# An antibody Fv against ATPase subunit F

A lone phenylalanine, set in a helix, was the only aromatic residue at the site studied here on A1AO H+ ATPase subunit F from Thermoplasmatales. All structures and effects on binding came from computation, not experiment.

Target sequence: MNNICVIGERELITGFKLIGIGDAFEFKDKNDVLRIFNAKKYKYIFLSQSTERYFNENELNILKSSIDPLVIFVPMPGISEEESVFELAKRILGIDIGD

Starting Fv: VH: QVQLQQSGADLVRPGASVKLSCTASGFTVADSLLHWVKQRPEQGLEWIGRIVLKLDIFKYAPKFQDKATLTADTSSNTAYLQLSSLTSEDTAVYYCGRVFSPPSWGQGTTLTVSS VL: DIVMTQSQKLMSTSVGDRVSITCKASQIVDDTVAWYQQKPGQSPKPLIYLASNRYTGVPDRFTGSGSGTDFTLTINNVQSDDLADYFCLQVDPDTGTFGAGTKLELK

Co-folded model of the target and the binder:
């Protein structure tokens, strides 16, 4: 799926990989995030909330106000069960077709 | 109570196609990660593919790329495995399974391909 | 393609023993490795996910370990109810691959 990427800790990206999302990157440097954002390759960028502290106020405003790509900041999961990993990935993707 | 109920045993001729069903109760097929698995008599398990309907994810093992088609129908809460151009090598038991939330596996459908 | 090799096709054991079933990947893989148990005439039963995490309801005597290319399912204090076929499964974003299986039987 080329519309979605995830950037963050190993636990976060593992959850996305388990559901079949291959563009999952371990966070190393905020400049990698900004490069991916500015390339406009993805419609959705899921970014670990813990990375917020590395961006200045202007950068955060740009990321949080964007609609294409849509940047979604995700709380770091406390994964203790298989259900948590899958359900977290489902919730993070924000795709609720149904009622 | 989470359950997957698979269609009954089927006997088909070589060259035909078949559509095996897997109906969920206690959860929604569209919101689930489902796997399909093949097991020939006295043999191991083969991973066929994965469907996550809500996310439009359809993945197939290379061996099944031109053999299998995964679909699902939200109104009947049923997942399907379609197998085409059947040969005797397709004679097997086919399982559908929910991987998480919690895991659940169907009872299997025996497919016999016989001339 | 990743190949998952279970070199031990058949293992004979006694009740109370400790048994280790191995699974080797043809290349380094993420820890997205699972273990399944299957008894004759039954559906596969999940035991372990993410290499080392037990599914709910799986007894503590089942332990998964390993990383990279080498993965192991260890059964401590083997019970007669543990006699079954055991399969490893590696899953990546695009595909999945089972090992050929290891049958555990009483000596």

Numbering runs sequentially along each chain. Each mutant was made from, and compared with, the best design so far, called the working design.

## The heavy-chain loops and light-chain CDR3

The first mutant combined heavy-chain S32Y and P102Y. The starting Fv had no reliable pose, so Ser32 and Pro102 had no assignable contacts. The pair was annotated as reducing predicted affinity and was dropped. The pose stayed uncertain, leaving the result unexplained.

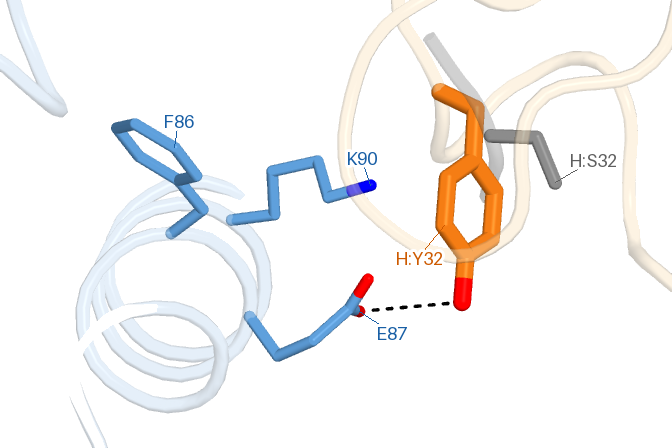
Heavy-chain S32Y near target Phe86, Glu87 and Lys90, with the old side chain gray, the new one orange and the target blue. In every panel, a dashed line is a polar contact in that particular model; the discussion ignores those that don't recur across predictions.

Heavy-chain D56E and light-chain P93A replaced two more residues without known contacts. They amounted to an upgrade in predicted binding and entered the working design. A defined pose emerged, with Ala93 against target Lys17 and Gly20 and Glu56 lacking a steady partner. Removing the proline ring may have helped the loop settle, though neither substitution was tested alone.

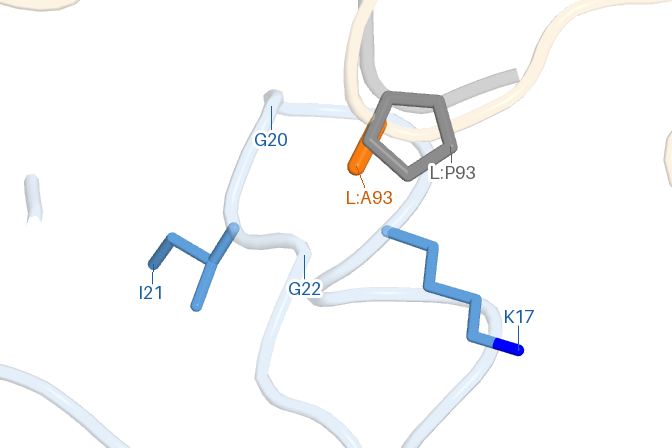
Light-chain P93A with target Lys17, Gly20, Ile21 and Gly22.

## The CDR2 loops

Heavy-chain R50T was paired with light-chain L50M. Arg50 had hydrogen-bonded to the backbone of target Leu18 and lain against Ile19 and Gly20, while Leu50 had touched Leu18. The mutant was expected to bind far more weakly and was discarded. Its pose became uncertain, perhaps because threonine could not match arginine's reach, although the methionine may have contributed.

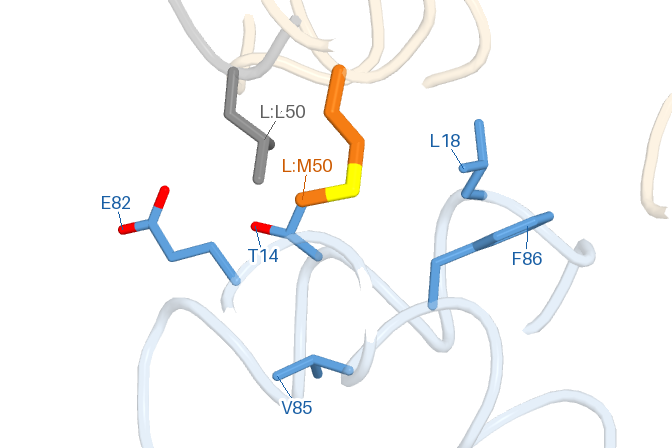
Light-chain L50M with target Thr14, Leu18, Val85 and Phe86.

Heavy-chain R50N changed that same arginine alone. It was classed as strongly reducing predicted affinity, and Arg50 stayed. Again no reliable pose remained. Asparagine can donate hydrogen bonds, but it is uncharged and was probably too short to reach the target backbone.

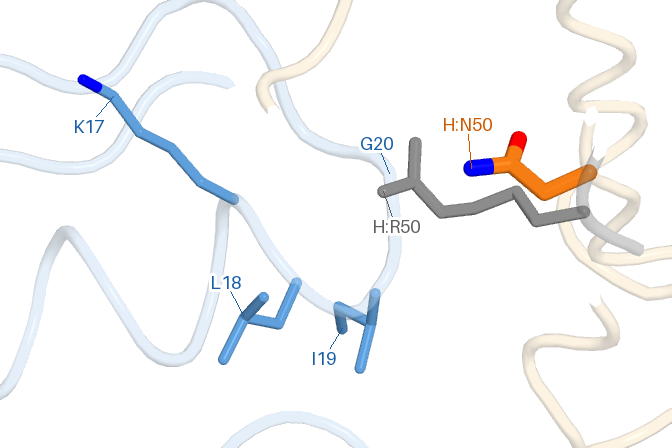
Heavy-chain R50N with target Lys17, Leu18, Ile19 and Gly20.

Heavy-chain L55F enlarged a leucine that rested on target Leu93. This was a neutral change for modelled binding and was not adopted. Phe55 kept that contact and also reached target Ile4, suggesting room for a ring but little reward for it.

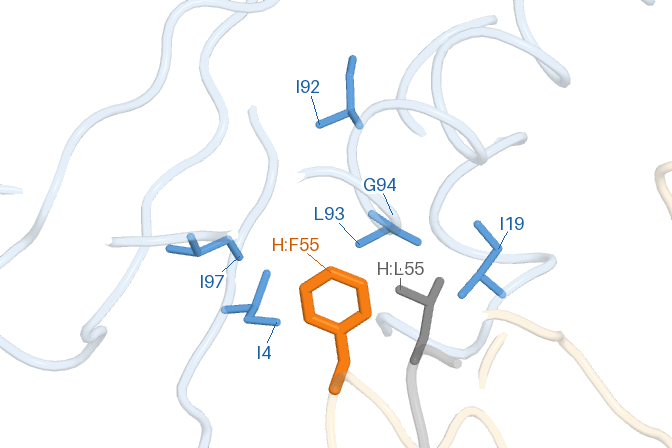
Heavy-chain L55F with target Ile4, Ile19, Leu93 and Ile97.

## Around target Leu18 and Phe86

Light-chain V91I lengthened a valine that only grazed target Leu18. The variant was predicted to bind far more strongly and became the working design. Ile91 settled against Leu18, while light-chain Leu50 let go of it. Heavy-chain Asp31 and Leu33 gained backbone hydrogen bonds with target Asp96, and Leu33 met Ile97. One extra methylene apparently improved the hydrophobic fit enough to reseat the wider interface.

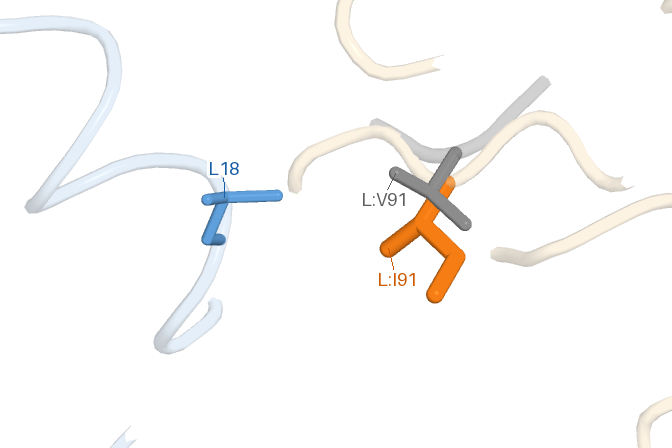
Light-chain V91I with target Leu18.

Heavy-chain F100Y added a hydroxyl to a ring that contacted target Leu18 and Phe86. It was marked as lowering computed affinity and was set aside. Tyr100 held Phe86 but traded Leu18 for Ile97, possibly because the polar tip suited the hydrophobic patch poorly.

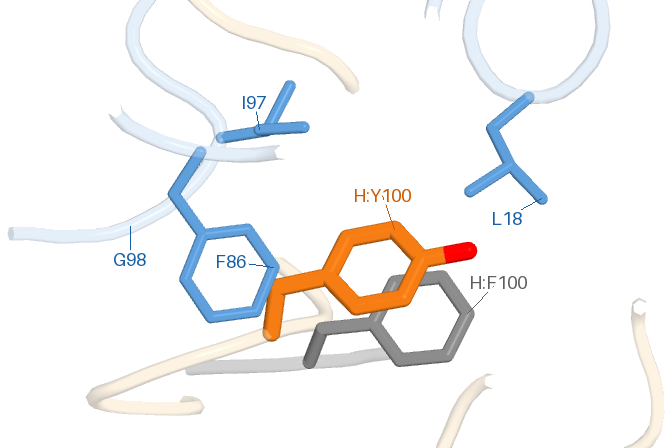
Heavy-chain F100Y with target Leu18, Phe86, Ile97 and Gly98.

The next mutant carried heavy-chain L33Q and S101T. Leu33 had bonded through its backbone to target Asp96 and touched Ile97, and Ser101 had lain against Gly98. The pair was a large downgrade in predicted binding and was rejected. Gln33 gave up both partners to bond with the target Leu18 backbone, while Thr101 made backbone bonds with Gly98 and Asp99. The new polar contacts may not have repaid what Leu33 had supplied.

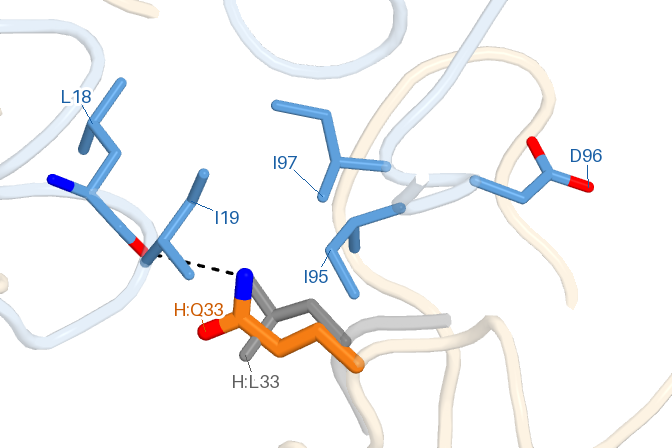
Heavy-chain L33Q with target Leu18, Ile19, Asp96 and Ile97.

Light-chain L50T replaced a leucine that now rested on target Val85. Weaker binding than the working design's was predicted, so leucine stayed. Thr50 touched target Phe86 instead, and its shorter, more polar side chain presumably covered this nonpolar surface less well.

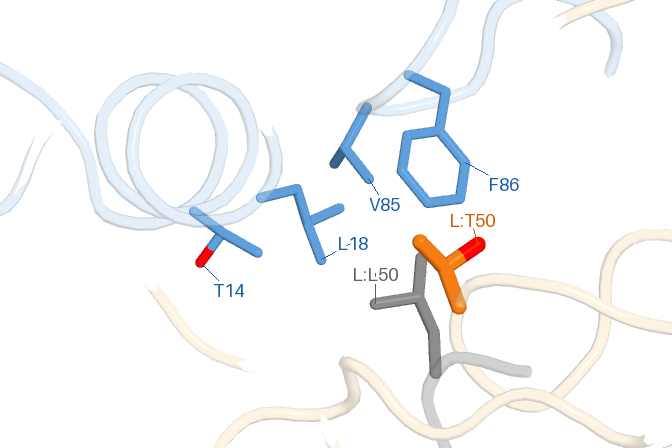
Light-chain L50T with target Thr14, Leu18, Val85 and Phe86.

## Along target residues 17–21 and the C-terminal tail

Heavy-chain I57H altered an isoleucine that spanned target Met1, Ile19, Gly20 and Ile21. The annotation was a sharp fall in predicted affinity, and the substitution was dropped. The model lost its defined pose, suggesting that a flat, polar imidazole could not replace the aliphatic surface.

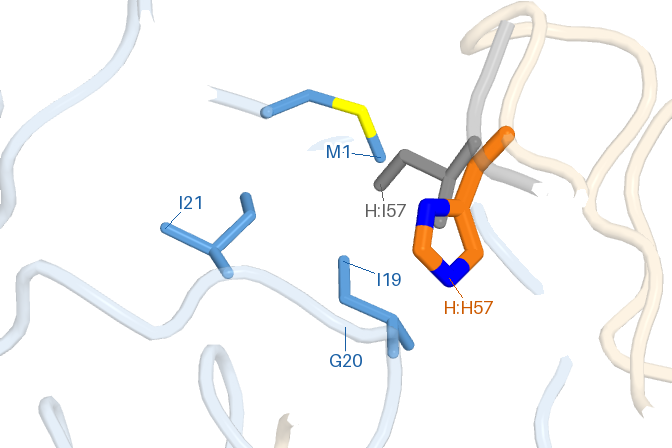
Heavy-chain I57H with target Met1, Ile19, Gly20 and Ile21.

Heavy-chain D31N came with light-chain D30E. Asp31 had bonded backbone to backbone with target Asp96, and Asp30 had formed a salt bridge with target Lys17. Together they were a major setback for modelled binding and were not kept. Both interactions survived, and Glu30 even reached target Arg10, but heavy-chain Leu33 lost target Asp96 and Ile97, and heavy-chain Val52 lost Ile19. Those indirect losses may have outweighed the added charge pairing.

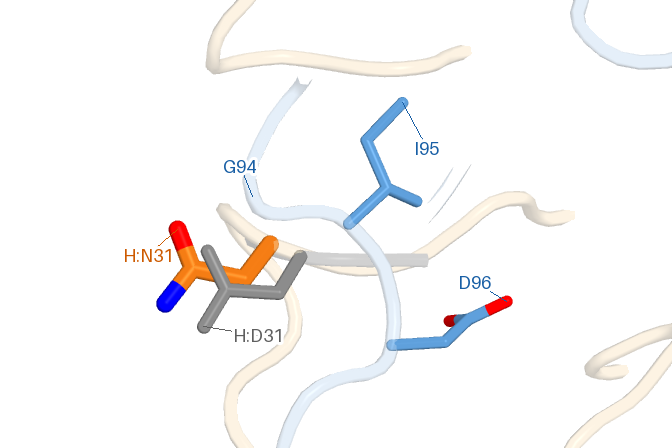
Heavy-chain D31N with target Gly94, Ile95 and Asp96.

Heavy-chain I57V and S101W changed the isoleucine over target Met1 and Ile19 to Ile21, and the serine beside Gly98. The variant was expected to bind more weakly and was abandoned. Trp101 lay against target Gly98 and Asp99 and bonded to their backbone, but Val57 only brushed Ile19 and Gly20. Reduced coverage at position 57 was a plausible cause, though it was not isolated.

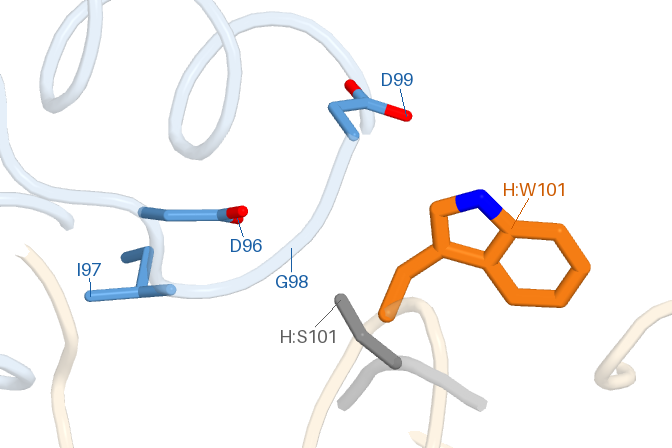
Heavy-chain S101W with target Asp96, Ile97, Gly98 and Asp99.

Heavy-chain R50V and V52L replaced the arginine bonded to the target Leu18 backbone and a valine touching Ile19 and Ile95. They were classed as greatly reducing predicted affinity and were discarded. No dependable pose remained, as with the earlier short replacements for Arg50, so the leucine's own effect was unknown.

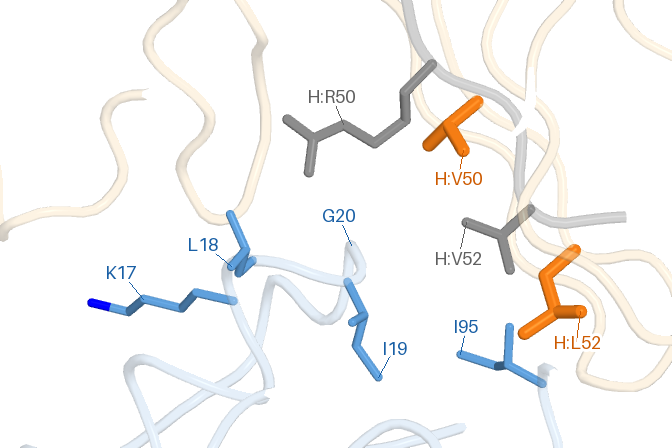
Heavy-chain R50V and V52L with target Lys17, Leu18, Ile19, Gly20 and Ile95.

Heavy-chain K54H and F100L exchanged a lysine lying against target Ile95 and the ring contacting Leu18 and Phe86. This was a steep downgrade in computed binding and was not retained. The pose shifted: His54 merely skimmed target Ile97, Leu100 kept only Phe86, and the backbone bonds to Asp96 vanished. Like tyrosine, leucine missed Leu18, hinting that phenylalanine fitted best, although K54H may have shared the responsibility.

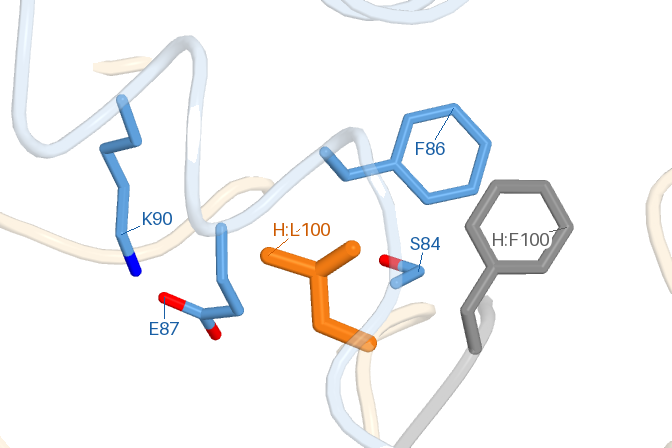
Heavy-chain F100L with target Ser84, Phe86, Glu87 and Lys90, the old binder overlaid on the new pose.

## The light-chain face and its heavy-chain neighbors

Heavy-chain V52I accompanied light-chain Y49H. Val52 had touched target Ile19 and Ile95, and the framework residue Tyr49 had touched Phe86. Far weaker binding was predicted, and the working design stood. Both new residues kept those partners, while heavy-chain Ile57 lost target Ile21 and light-chain Leu50 lost Val85. These modest changes did not readily explain so large a drop.

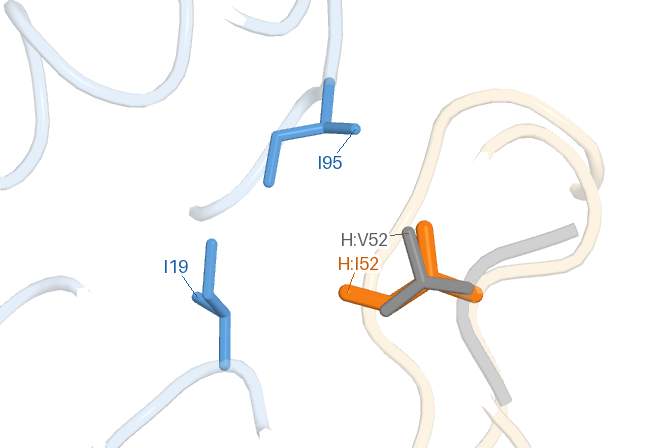
Heavy-chain V52I with target Ile19 and Ile95.

Heavy-chain R50K and light-chain Y49L replaced the arginine at the target Leu18 backbone and the tyrosine on Phe86. The pair was annotated as neutral for predicted affinity and was not carried forward. Lys50 preserved the hydrogen bond, supporting the inference that this position needed a long, positively charged donor. Leu49 had no steady contact, but light-chain Leu50 picked up target Phe86, perhaps compensating.

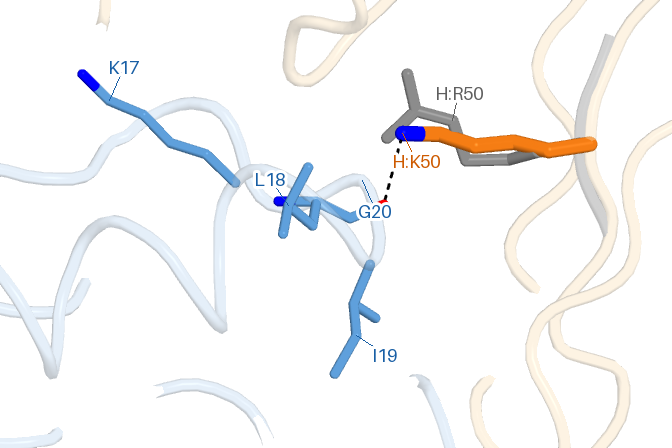
Heavy-chain R50K with target Lys17, Leu18, Ile19 and Gly20.

Heavy-chain P103K and light-chain Y55H changed residues that had no steady target contact. They were an upgrade in predicted binding and were adopted. Lys103 still had no partner, and His55 just grazed target Phe86. However, heavy-chain Ser101 gained a hydrogen bond to target Asp99, light-chain Tyr49 reached Val85, and light-chain Leu50 reached Thr14. The benefit was probably indirect and could not be assigned to either substitution alone.

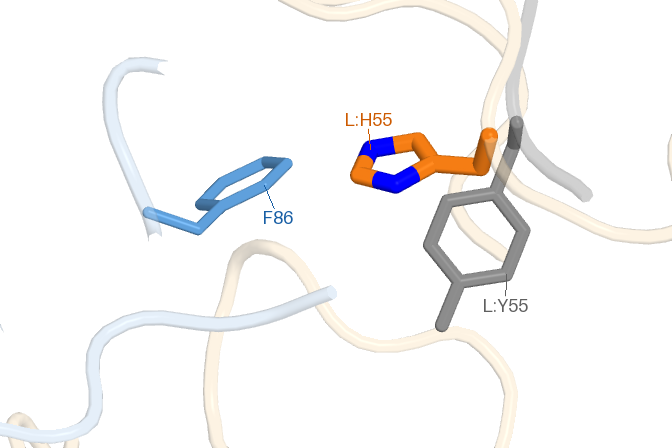
Light-chain Y55H with target Phe86.

## The assembled interface

That mutant was the best overall, with a confidently modelled interface and far better predicted binding than the starting Fv. It carried heavy-chain D56E and P103K and light-chain V91I, P93A and Y55H.

Final Fv: VH: QVQLQQSGADLVRPGASVKLSCTASGFTVADSLLHWVKQRPEQGLEWIGRIVLKLEIFKYAPKFQDKATLTADTSSNTAYLQLSSLTSEDTAVYYCGRVFSPKSWGQGTTLTVSS VL: DIVMTQSQKLMSTSVGDRVSITCKASQIVDDTVAWYQQKPGQSPKPLIYLASNRHTGVPDRFTGSGSGTDFTLTINNVQSDDLADYFCLQIDADTGTFGAGTKLELK

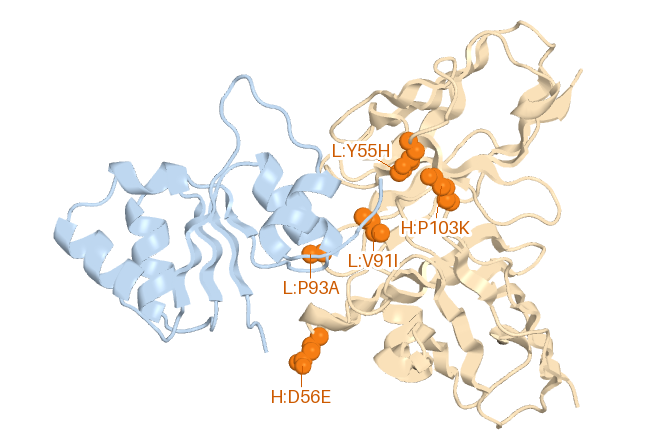
The final complex, with the target pale blue, the binder pale orange and side chains that differ from the start as orange spheres.

The predictions favored close nonpolar coverage of target Leu18, Ile19, Val85, Phe86 and Ile95, supplied by heavy-chain Val52, Ile57 and Phe100 and light-chain Tyr49 and Leu50. Isoleucine at light-chain 91 gave the clearest single gain, although its Leu18 contact was not evident in the final model. Heavy-chain 50 suited arginine or lysine, with Arg50 ending up against target Ile19 and Gly20 without its earlier hydrogen bond.

At the target's tail, the favored design bonded to Asp96 through the backbone of heavy-chain Asp31 and Leu33 and a salt bridge from heavy-chain Arg98, and to Asp99 through heavy-chain Ser101. Near target Lys17, it placed an acid at light-chain 30 and a small alanine at light-chain 93.

The predictions argued against short residues at heavy-chain 50, polar replacements at heavy-chain 57 and 100 or light-chain 50, and new polar contacts gained at the expense of the hold on target Asp96 and Ile97.